Editing a nanobody against tRNA 2-thiouridine synthesizing protein B

The target is tRNA 2-thiouridine synthesizing protein B from Methanosarcinaceae, possibly a single domain of it. The binder is a nanobody (VHH) of 119 residues.

Target sequence: MIMSKVHQKKRSYENGGILKDVFLLTKSPDHVRTRLCWRLITQSENVVLYLTGDGVYNLLCPSVQKLPPKKILVCKEDQKARGVQIEGIVITLIDFYDRMIEDIMDEKNKVYVF

Starting nanobody: QVQLAETGGGLVQPGGARTLSCAASESIDSMNLIGWYRQAPGKPRELVAEISRGRSTLYGDSLKGRFTISRDNAANTVNLQMNNLAPEDTALYYCNAELYRSRKSYDYWGQGTQVTVSS

Computed backbone of the complex, before any changes:
């Protein structure tokens, strides 16, 4: 019986209370969706970027300089499996997916998946 | 305007343990991220550990298994338990808090507390 009230609250919250834009990028740098992802990132003021799968190859591209290192979280297993070795990225794999899920499930965040 | 104060640094023998504490001028529950960074002379500042409002944690790659971050809501502190310390852990340890407000991210840093590991 409270569903319509909760629904209205979520709509109002999304329009007025967004904390950050969460980007999950799984595609390689040369993918058309990757270009869209980076274009949307440049239009956002408060970004966190998660790199998984082939998305870790983006670490080798100049595009990552658009964000501070602390705003880029990388799946270490995917990074290792693809031979992508970048100094200065110090994120452990133990908590990567927990942090990602927390961000995705936070109603205040806007989520973009590529 | 969040102010952060670190305590617990000092001289420690190799293999020893130490707990650092970060006290905040506002409730730590208002911080989206709060944690610890460190900087040794001549090296870039690196992530040690951070904890989110939702209690998920991240640790720096080289620190896994020896350091534990936790929050103490009663004391309004975020604590870093450091075990099995080695000379490579010698650094200035900083508390950092990140607060998201409207579409902006605000970073606050403490002054740092020195941890020195030597025999």

The site spans helices, strands and loops. At the start, the nanobody's CDR2 meets target D95, D98, R99, E102 and L73, while CDR3 meets target L19, K20, N46, K70 and K71. The framework reaches target K76 and V90. Numbering is sequential along each chain and follows no antibody scheme.

All structures and outcomes here are computed predictions, and no binding has been measured. Each round edits the incumbent, the best design so far, and is compared with it. Edited residues always belong to the nanobody.

Problem 1. R103 in CDR3 only grazes target L19, E45 and N46. What does R103M do?

Solution. The edit is predicted to be neutral and is not kept. M103 makes a backbone hydrogen bond to target N46. The arginine's charge apparently contributes little in this pose.

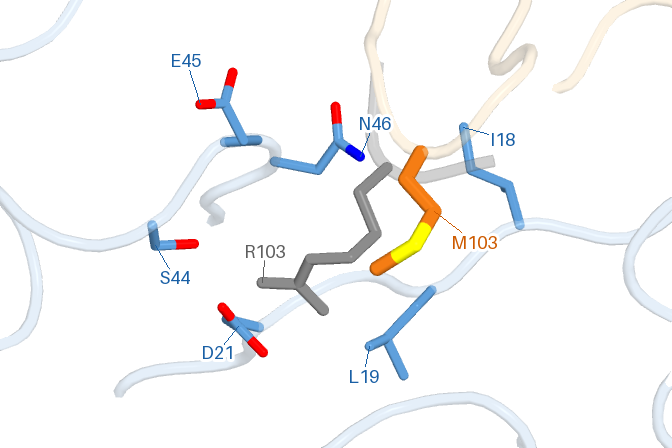
R103M near target L19, E45 and N46, with the old side chain gray, the new one orange and target residues blue. These views use one predicted model apiece and draw its polar contacts as dashes; the discussion ignores those that don't recur across predictions.

Problem 2. In CDR2, I51 brushes target R99 and L58 packs against target L73, D95 and R99. In CDR3, Y100 rests on target L19, K20 and N46. How does I51L/L58D/Y100W fare?

Solution. It underperforms in silico and is dropped. No reliable pose emerges. Aspartate may suit the spot between a leucine and the acidic target D95 poorly, but the other edits could share the blame.

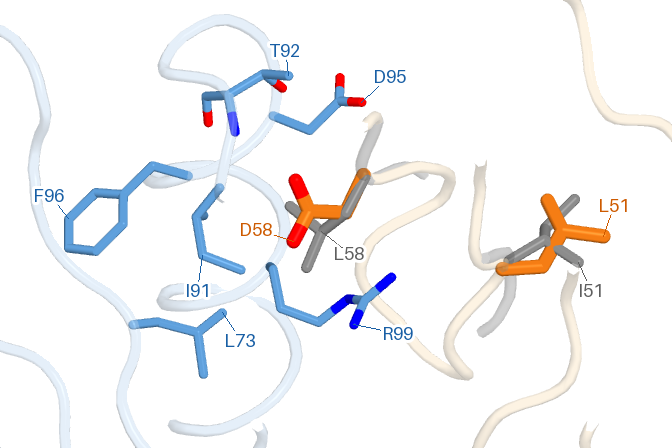
L58D and I51L overlaid on the earlier pose, near target L73, D95 and R99.

Problem 3. E50 in CDR2 forms a salt bridge with target R99. What follows from E50D?

Solution. The modelled interface improves greatly, and this becomes the incumbent. D50 keeps the bridge while the pose shifts. Nanobody S56 gains a backbone hydrogen bond to target E102, L58 reaches target F96, and R103 bonds through backbone to target N46. Hydrogen bonds from G54 to target E102 and from T57 to target D95 are lost. The shorter acid probably holds the same partner with the nanobody better seated.

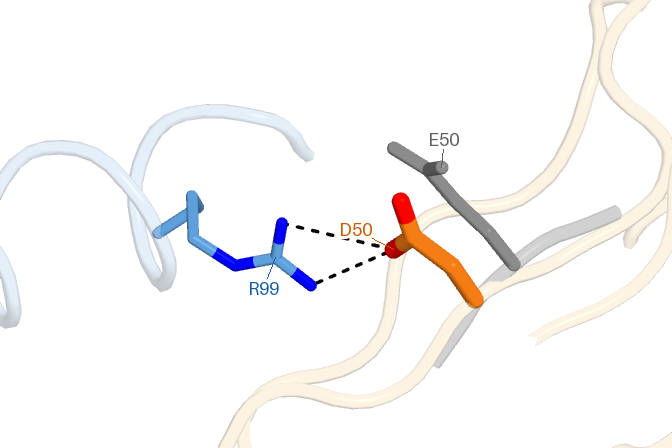
E50D beside target R99.

Problem 4. R55 in CDR2 skims target E102, and S56 hydrogen-bonds to target R99 and E102 through backbone and side chain. R103 now lies against target G16 and bonds to target N46. What is the effect of R55K/S56P/R103Y?

Solution. The set is predicted to be strongly deleterious, gives no dependable pose and is discarded. S56P is a reasonable suspect, since proline has neither a hydroxyl nor a backbone NH to donate.

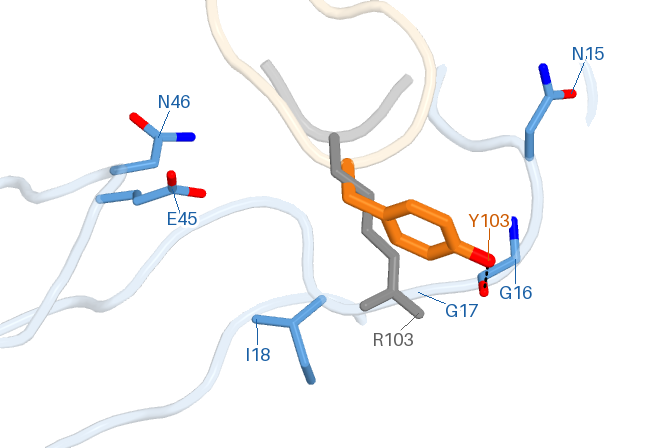
R103Y near target G16, I18 and N46.

Problem 5. R55 and R103 sit as before, and Y59 in CDR2 has no lasting target contact. How does R55L/Y59F/R103Y compare?

Solution. It outperforms the incumbent in silico and replaces it. L55 still skims target E102, F59 brushes target V90 and I91, and Y103 keeps the backbone bond to target N46. In a shifted pose, framework L47 packs on target I89, and L58 trades target F96 for I91 and D95. Better nonpolar packing may explain the gain, though no single edit can be credited. R103Y is evidently tolerable, which points to the CDR2 edits in round 4.

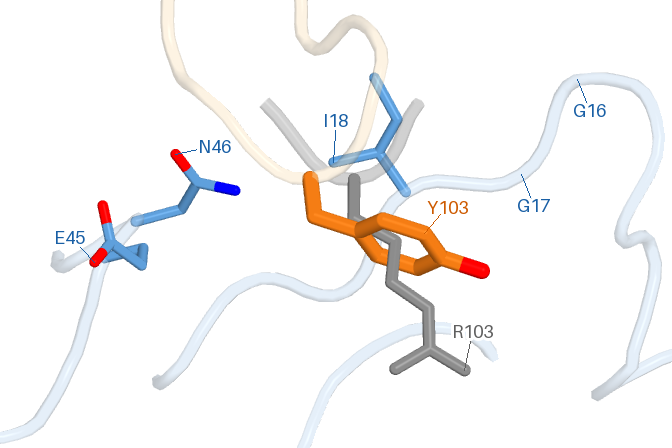
R103Y beside target G16, E45 and N46.

Problem 6. D50 pairs with target R99. In CDR3, S105 hydrogen-bonds to target N46 and K71, and D107 forms a salt bridge with target K70. What happens with D50L/S105H/D107G?

Solution. The modelled interface deteriorates sharply, so the incumbent stands. The nanobody takes a different pose, with L50 on target I2, H105 grazing target M1 and G107 making no stable contact. Removing acidic anchors from both loops probably leaves little to hold it at the original site.

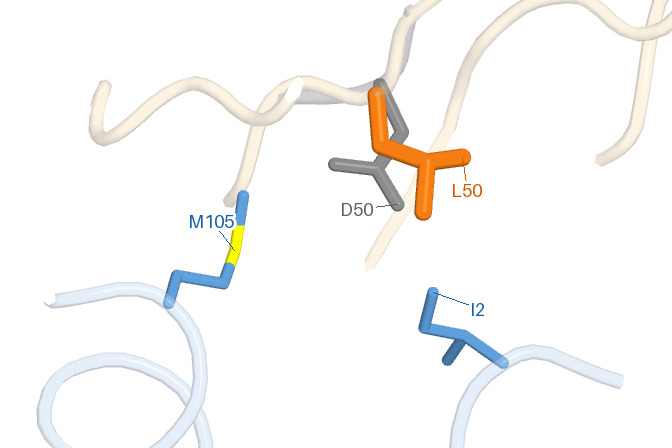
D50L near target I2 and M105, with the old binder overlaid on the new pose.

Problem 7. S56 hydrogen-bonds to target R99 and E102. What does S56T change?

Solution. The predicted effect is neutral, and the edit is set aside. T56 keeps those bonds and adds packing on target D98 and E102, while Y100 loses contact with target I18. The hydroxyl seems to be what counts, with room for an extra methyl group.

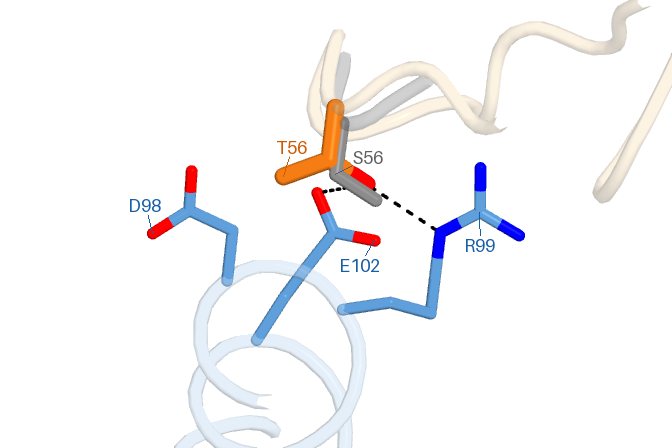
S56T among target D98, R99 and E102.

Problem 8. F59 lightly touches target V90 and I91, Y103 bonds through backbone to target N46, and D107 pairs with target K70. How does F59M/Y103F/D107S do?

Solution. It underperforms badly in silico, with no trustworthy pose, and is dropped. Serine cannot form the salt bridge, making D107S a likely contributor, although it is not tested alone.

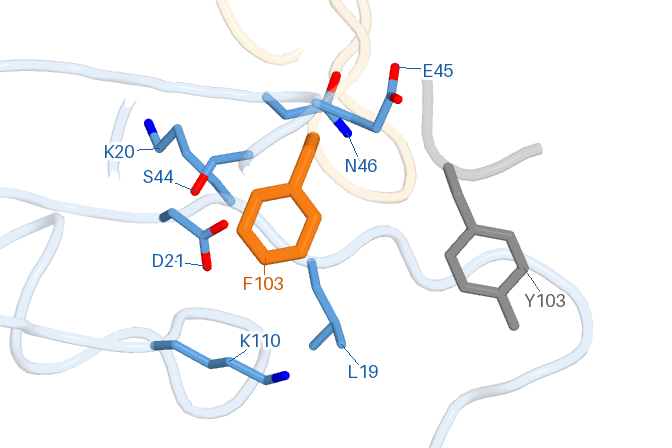
Y103F overlaid on the earlier pose, near target L19, D21, E45 and N46.

Problem 9. In CDR3, S102 grazes target I18, Y103 bonds to target N46, and K104 brushes target I18, E45 and N46. What comes of S102G/Y103S/K104T?

Solution. This variant is predicted to bind more weakly and is not kept. S103 retains the backbone bond and adds a hydrogen bond to target E45. However, G102 makes no regular contact, T104 only skims target N46, and L47 leaves target I89. A slimmer, more flexible loop tip may cost more than the new bond returns.

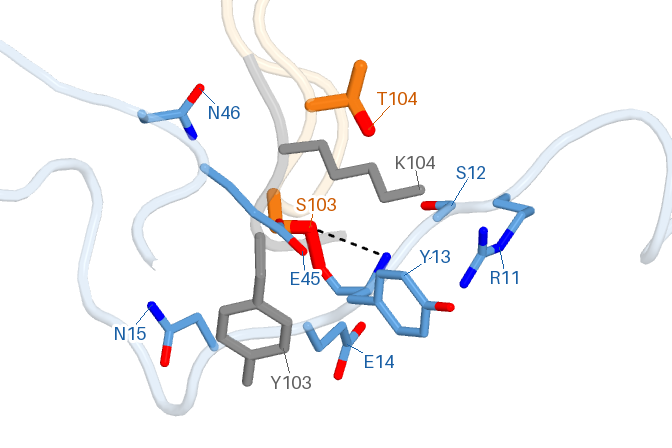
Y103S and K104T near target E14, N15, E45 and N46.

Problem 10. L58 packs against target L73, I91, D95 and R99. What does the isomer swap L58I do?

Solution. The modelled interface deteriorates, and leucine stays. The pose shifts, and I58 holds target I91 and R99 but exchanges L73 and D95 for L93. Y100 also loses target I18. The two side chains are similarly hydrophobic, so the position of the branch probably decides the fit.

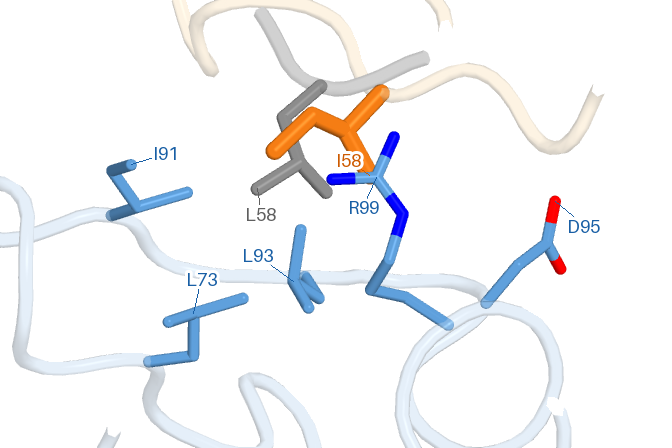
L58I among target L73, I91, L93, D95 and R99.

Problem 11. N32 in CDR1 has no persistent target contact, S56 bonds to target R99 and E102, and Y103 bonds to target N46. What is the result of N32D/S56T/Y103R?

Solution. Predicted to bind more tightly, this design becomes the incumbent. D32 remains out of contact, and T56 keeps its bonds while packing on target E102. R103 forms backbone-to-backbone hydrogen bonds with target I18, L19 and N46, packs on target I18 and D21, and makes a salt bridge with D21. New salt bridges also join K104 to target E45 and E98 to target K70. Y100 loses target I18, and S105 loses its backbone bond to target N46.

The reseated CDR3 is a plausible source of the gain, since S56T alone is neutral in round 7. Yet R103 lacks that salt bridge in earlier designs, so its value seems to depend on context, and N32D may contribute.

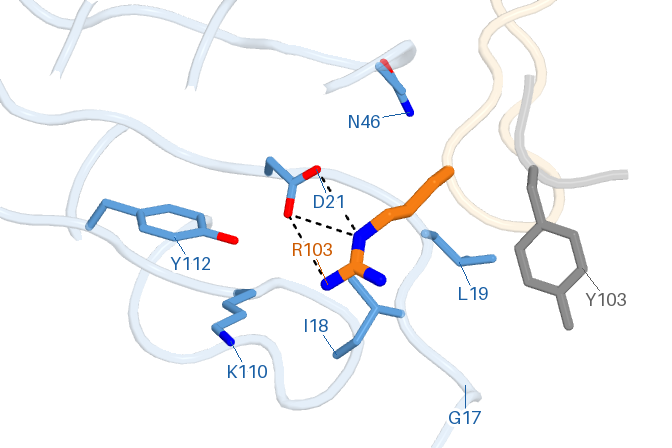
Y103R near target I18, L19, D21 and N46.

Problem 12. T56 bonds to target R99 and E102. In CDR3, N96 hydrogen-bonds to target K70, and K104 pairs with target E45. How does T56D/N96L/K104R fare?

Solution. The combination is predicted to be highly deleterious and is discarded, having no reliable pose. Aspartate would put negative charge near target D98 and E102, and leucine cannot accept a lysine's hydrogen bond. Either could be responsible.

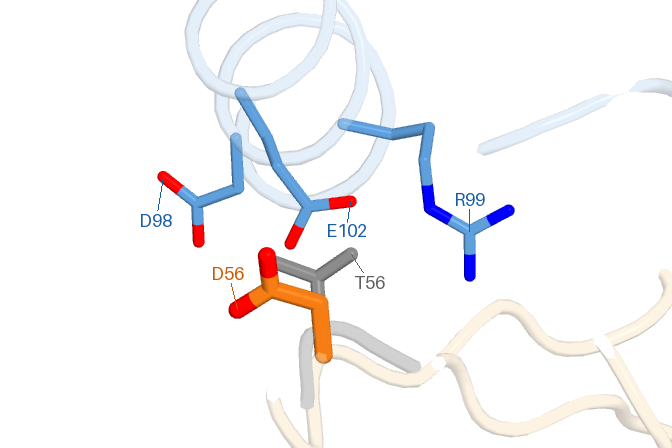
T56D overlaid on the earlier pose, beside target D98, R99 and E102.

Problem 13. T57 in CDR2 makes only glancing contact with target D95 and R99. What follows from T57S?

Solution. The variant underperforms by a wide margin in silico, yields no convincing pose and is dropped. The contacts do not explain this. Threonine's branched side chain may steady the backbone between T56 and L58.

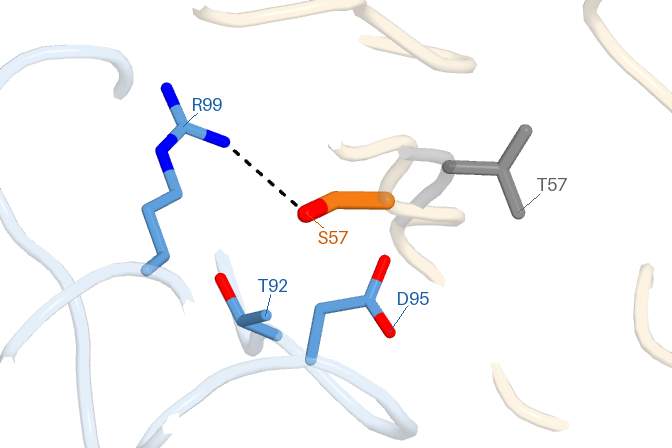
T57S near target T92, D95 and R99.

Problem 14. S52 in CDR2 hydrogen-bonds to target E102, T56 bonds to target R99 and E102, and S102 grazes target I18 and L19. What does S52D/T56Y/S102T do?

Solution. Predicted binding is much weaker, with no settled pose, and the incumbent stays. D52 would face an acid with an acid, while Y56 would put a large ring where a small hydroxyl side chain fits. Both probably disturb the grip on target E102.

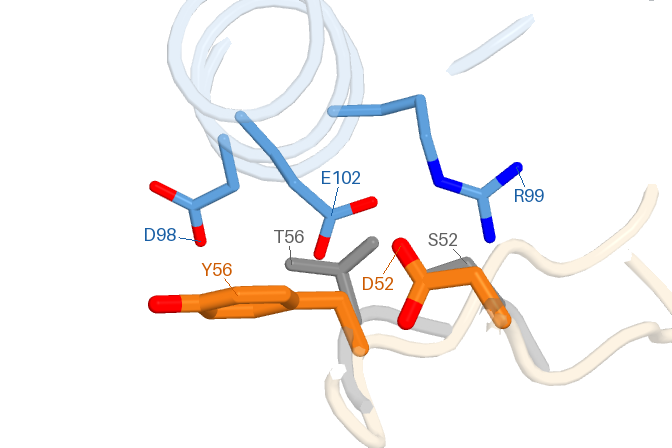
T56Y and S52D overlaid on the earlier pose, near target D98, R99 and E102.

Problem 15. T56 holds target R99 and E102, and L58 lies against target L73, I91, D95 and R99. S105 packs on target N46 and bonds to target K71. What is the effect of T56W/L58E/S105Y?

Solution. The modelled interface deteriorates severely, no pose is dependable, and the edits are dropped. Bulky rings replacing small hydrogen-bonding residues and a charge entering a partly nonpolar patch are all plausible causes.

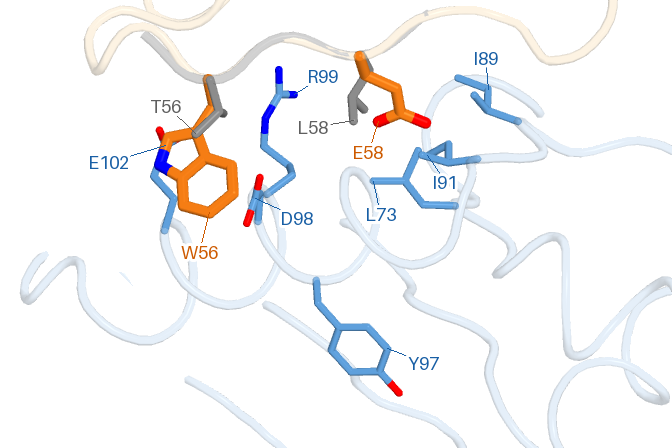
T56W and L58E overlaid on the earlier pose, near target L73, I91, R99 and E102.

Problem 16. L33 in CDR1 brushes target R99, L55 skims target E102, and S102 grazes target I18 and L19. How does L33Y/L55D/S102N compare?

Solution. It is predicted to bind far more weakly and is not kept. Y33 hydrogen-bonds to target K20 and packs on target R99, and Y100 gains a bond to target K71. D55 still skims target E102, while N102 has no consistent contact. T56 loses its backbone bond to target E102, and R103 loses its hold on target I18. The new contacts apparently fail to offset these losses, and D55 may be repelled by the nearby glutamate.

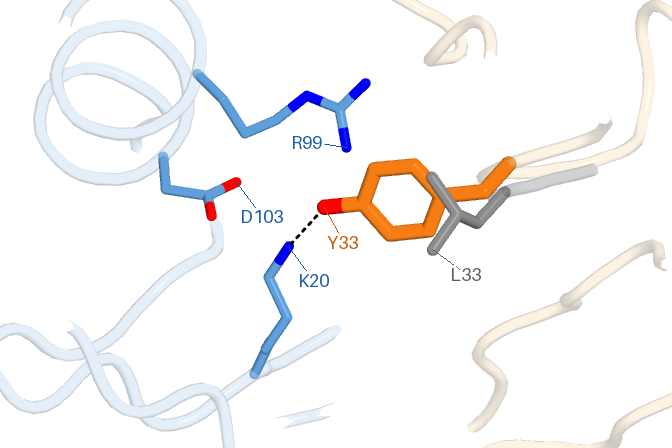
L33Y beside target K20, R99 and D103.

Problem 17. S52 hydrogen-bonds to target E102. What happens with S52R?

Solution. The edit is predicted to be strongly deleterious and is dropped, with no credible pose. Arginine could in principle pair with the glutamate, but it is probably too large here and brings positive charge close to target R99.

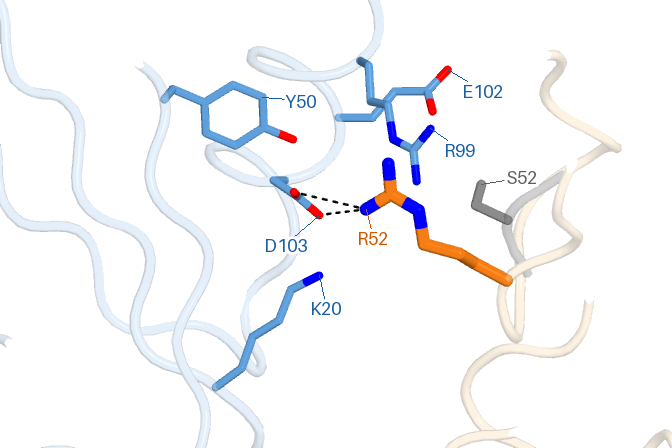
S52R near target K20, R99, E102 and D103.

Problem 18. D50 forms a salt bridge with target R99. What does D50K do?

Solution. Predicted binding weakens drastically, no reliable pose remains, and aspartate stays. Reversing the charge probably turns attraction to target R99 into repulsion.

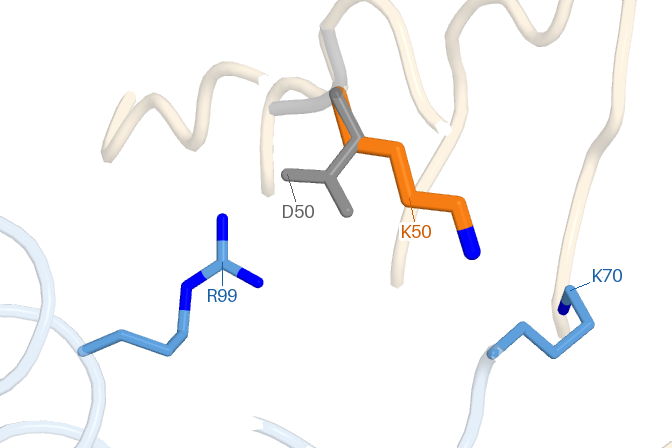
D50K overlaid on the earlier pose, near target K70 and R99.

Problem 19. T57 glances off target D95 and R99, Y100 rests on target L19, K20 and N46, and S102 grazes target I18 and L19. What comes of T57P/Y100R/S102G?

Solution. The variant heavily underperforms in silico, finds no dependable pose and is discarded. Proline may distort an already sensitive position, and arginine replaces a packed ring with a positive charge beside target K20. Their effects cannot be separated.

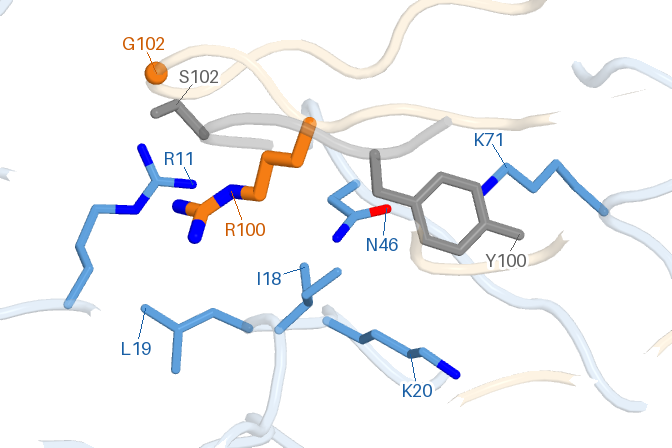
Y100R and S102G near target I18, L19, K20 and N46.

The best design overall comes from round 11 and is predicted to bind much more tightly than the start, with a confidently modelled interface. It carries N32D/E50D/R55L/S56T/Y59F, with position 103 back at its original arginine.

Final nanobody: QVQLAETGGGLVQPGGARTLSCAASESIDSMDLIGWYRQAPGKPRELVADISRGLTTLFGDSLKGRFTISRDNAANTVNLQMNNLAPEDTALYYCNAELYRSRKSYDYWGQGTQVTVSS

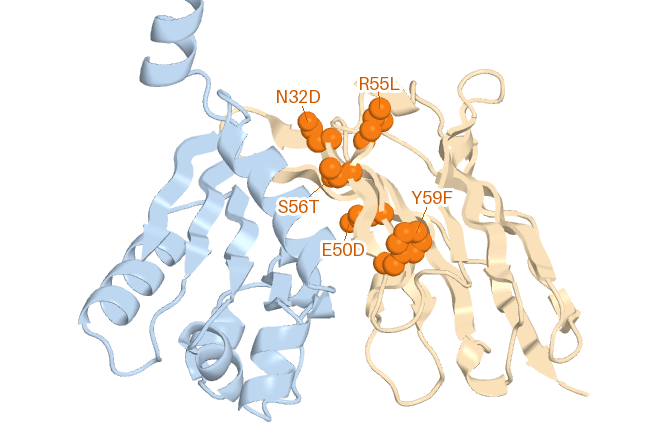
The final complex, with the target pale blue, the nanobody pale orange and side chains that differ from the start as orange spheres.

Against the target helix bearing R99 and E102, the predictions favor a closely fitted CDR2. They prefer a short acid at nanobody position 50, serine at 52, serine or threonine at 56, threonine at 57, and leucine at 58 against target L73 and I91. Single edits support these choices most directly.

In CDR3, the favored design offers acidic E98 and D107 and polar N96 and S105 to target K70 and K71. Y100 packs on target L19, K20 and N46, while basic R103 and K104 meet target D21 and E45. The framework adds packing from Y37 and W109 on target K70 and from L47 on target I89, along with salt bridges from D61 to target K76 and from K64 to target D95.

The predictions argue against positive charge at nanobody position 50, arginine at 52, and even the conservative edits T57S and L58I. With less certainty, because these edits come in groups, they also disfavor acids at 52, 55, 56 or 58, proline or large rings at 56, and removal of the acid at 107.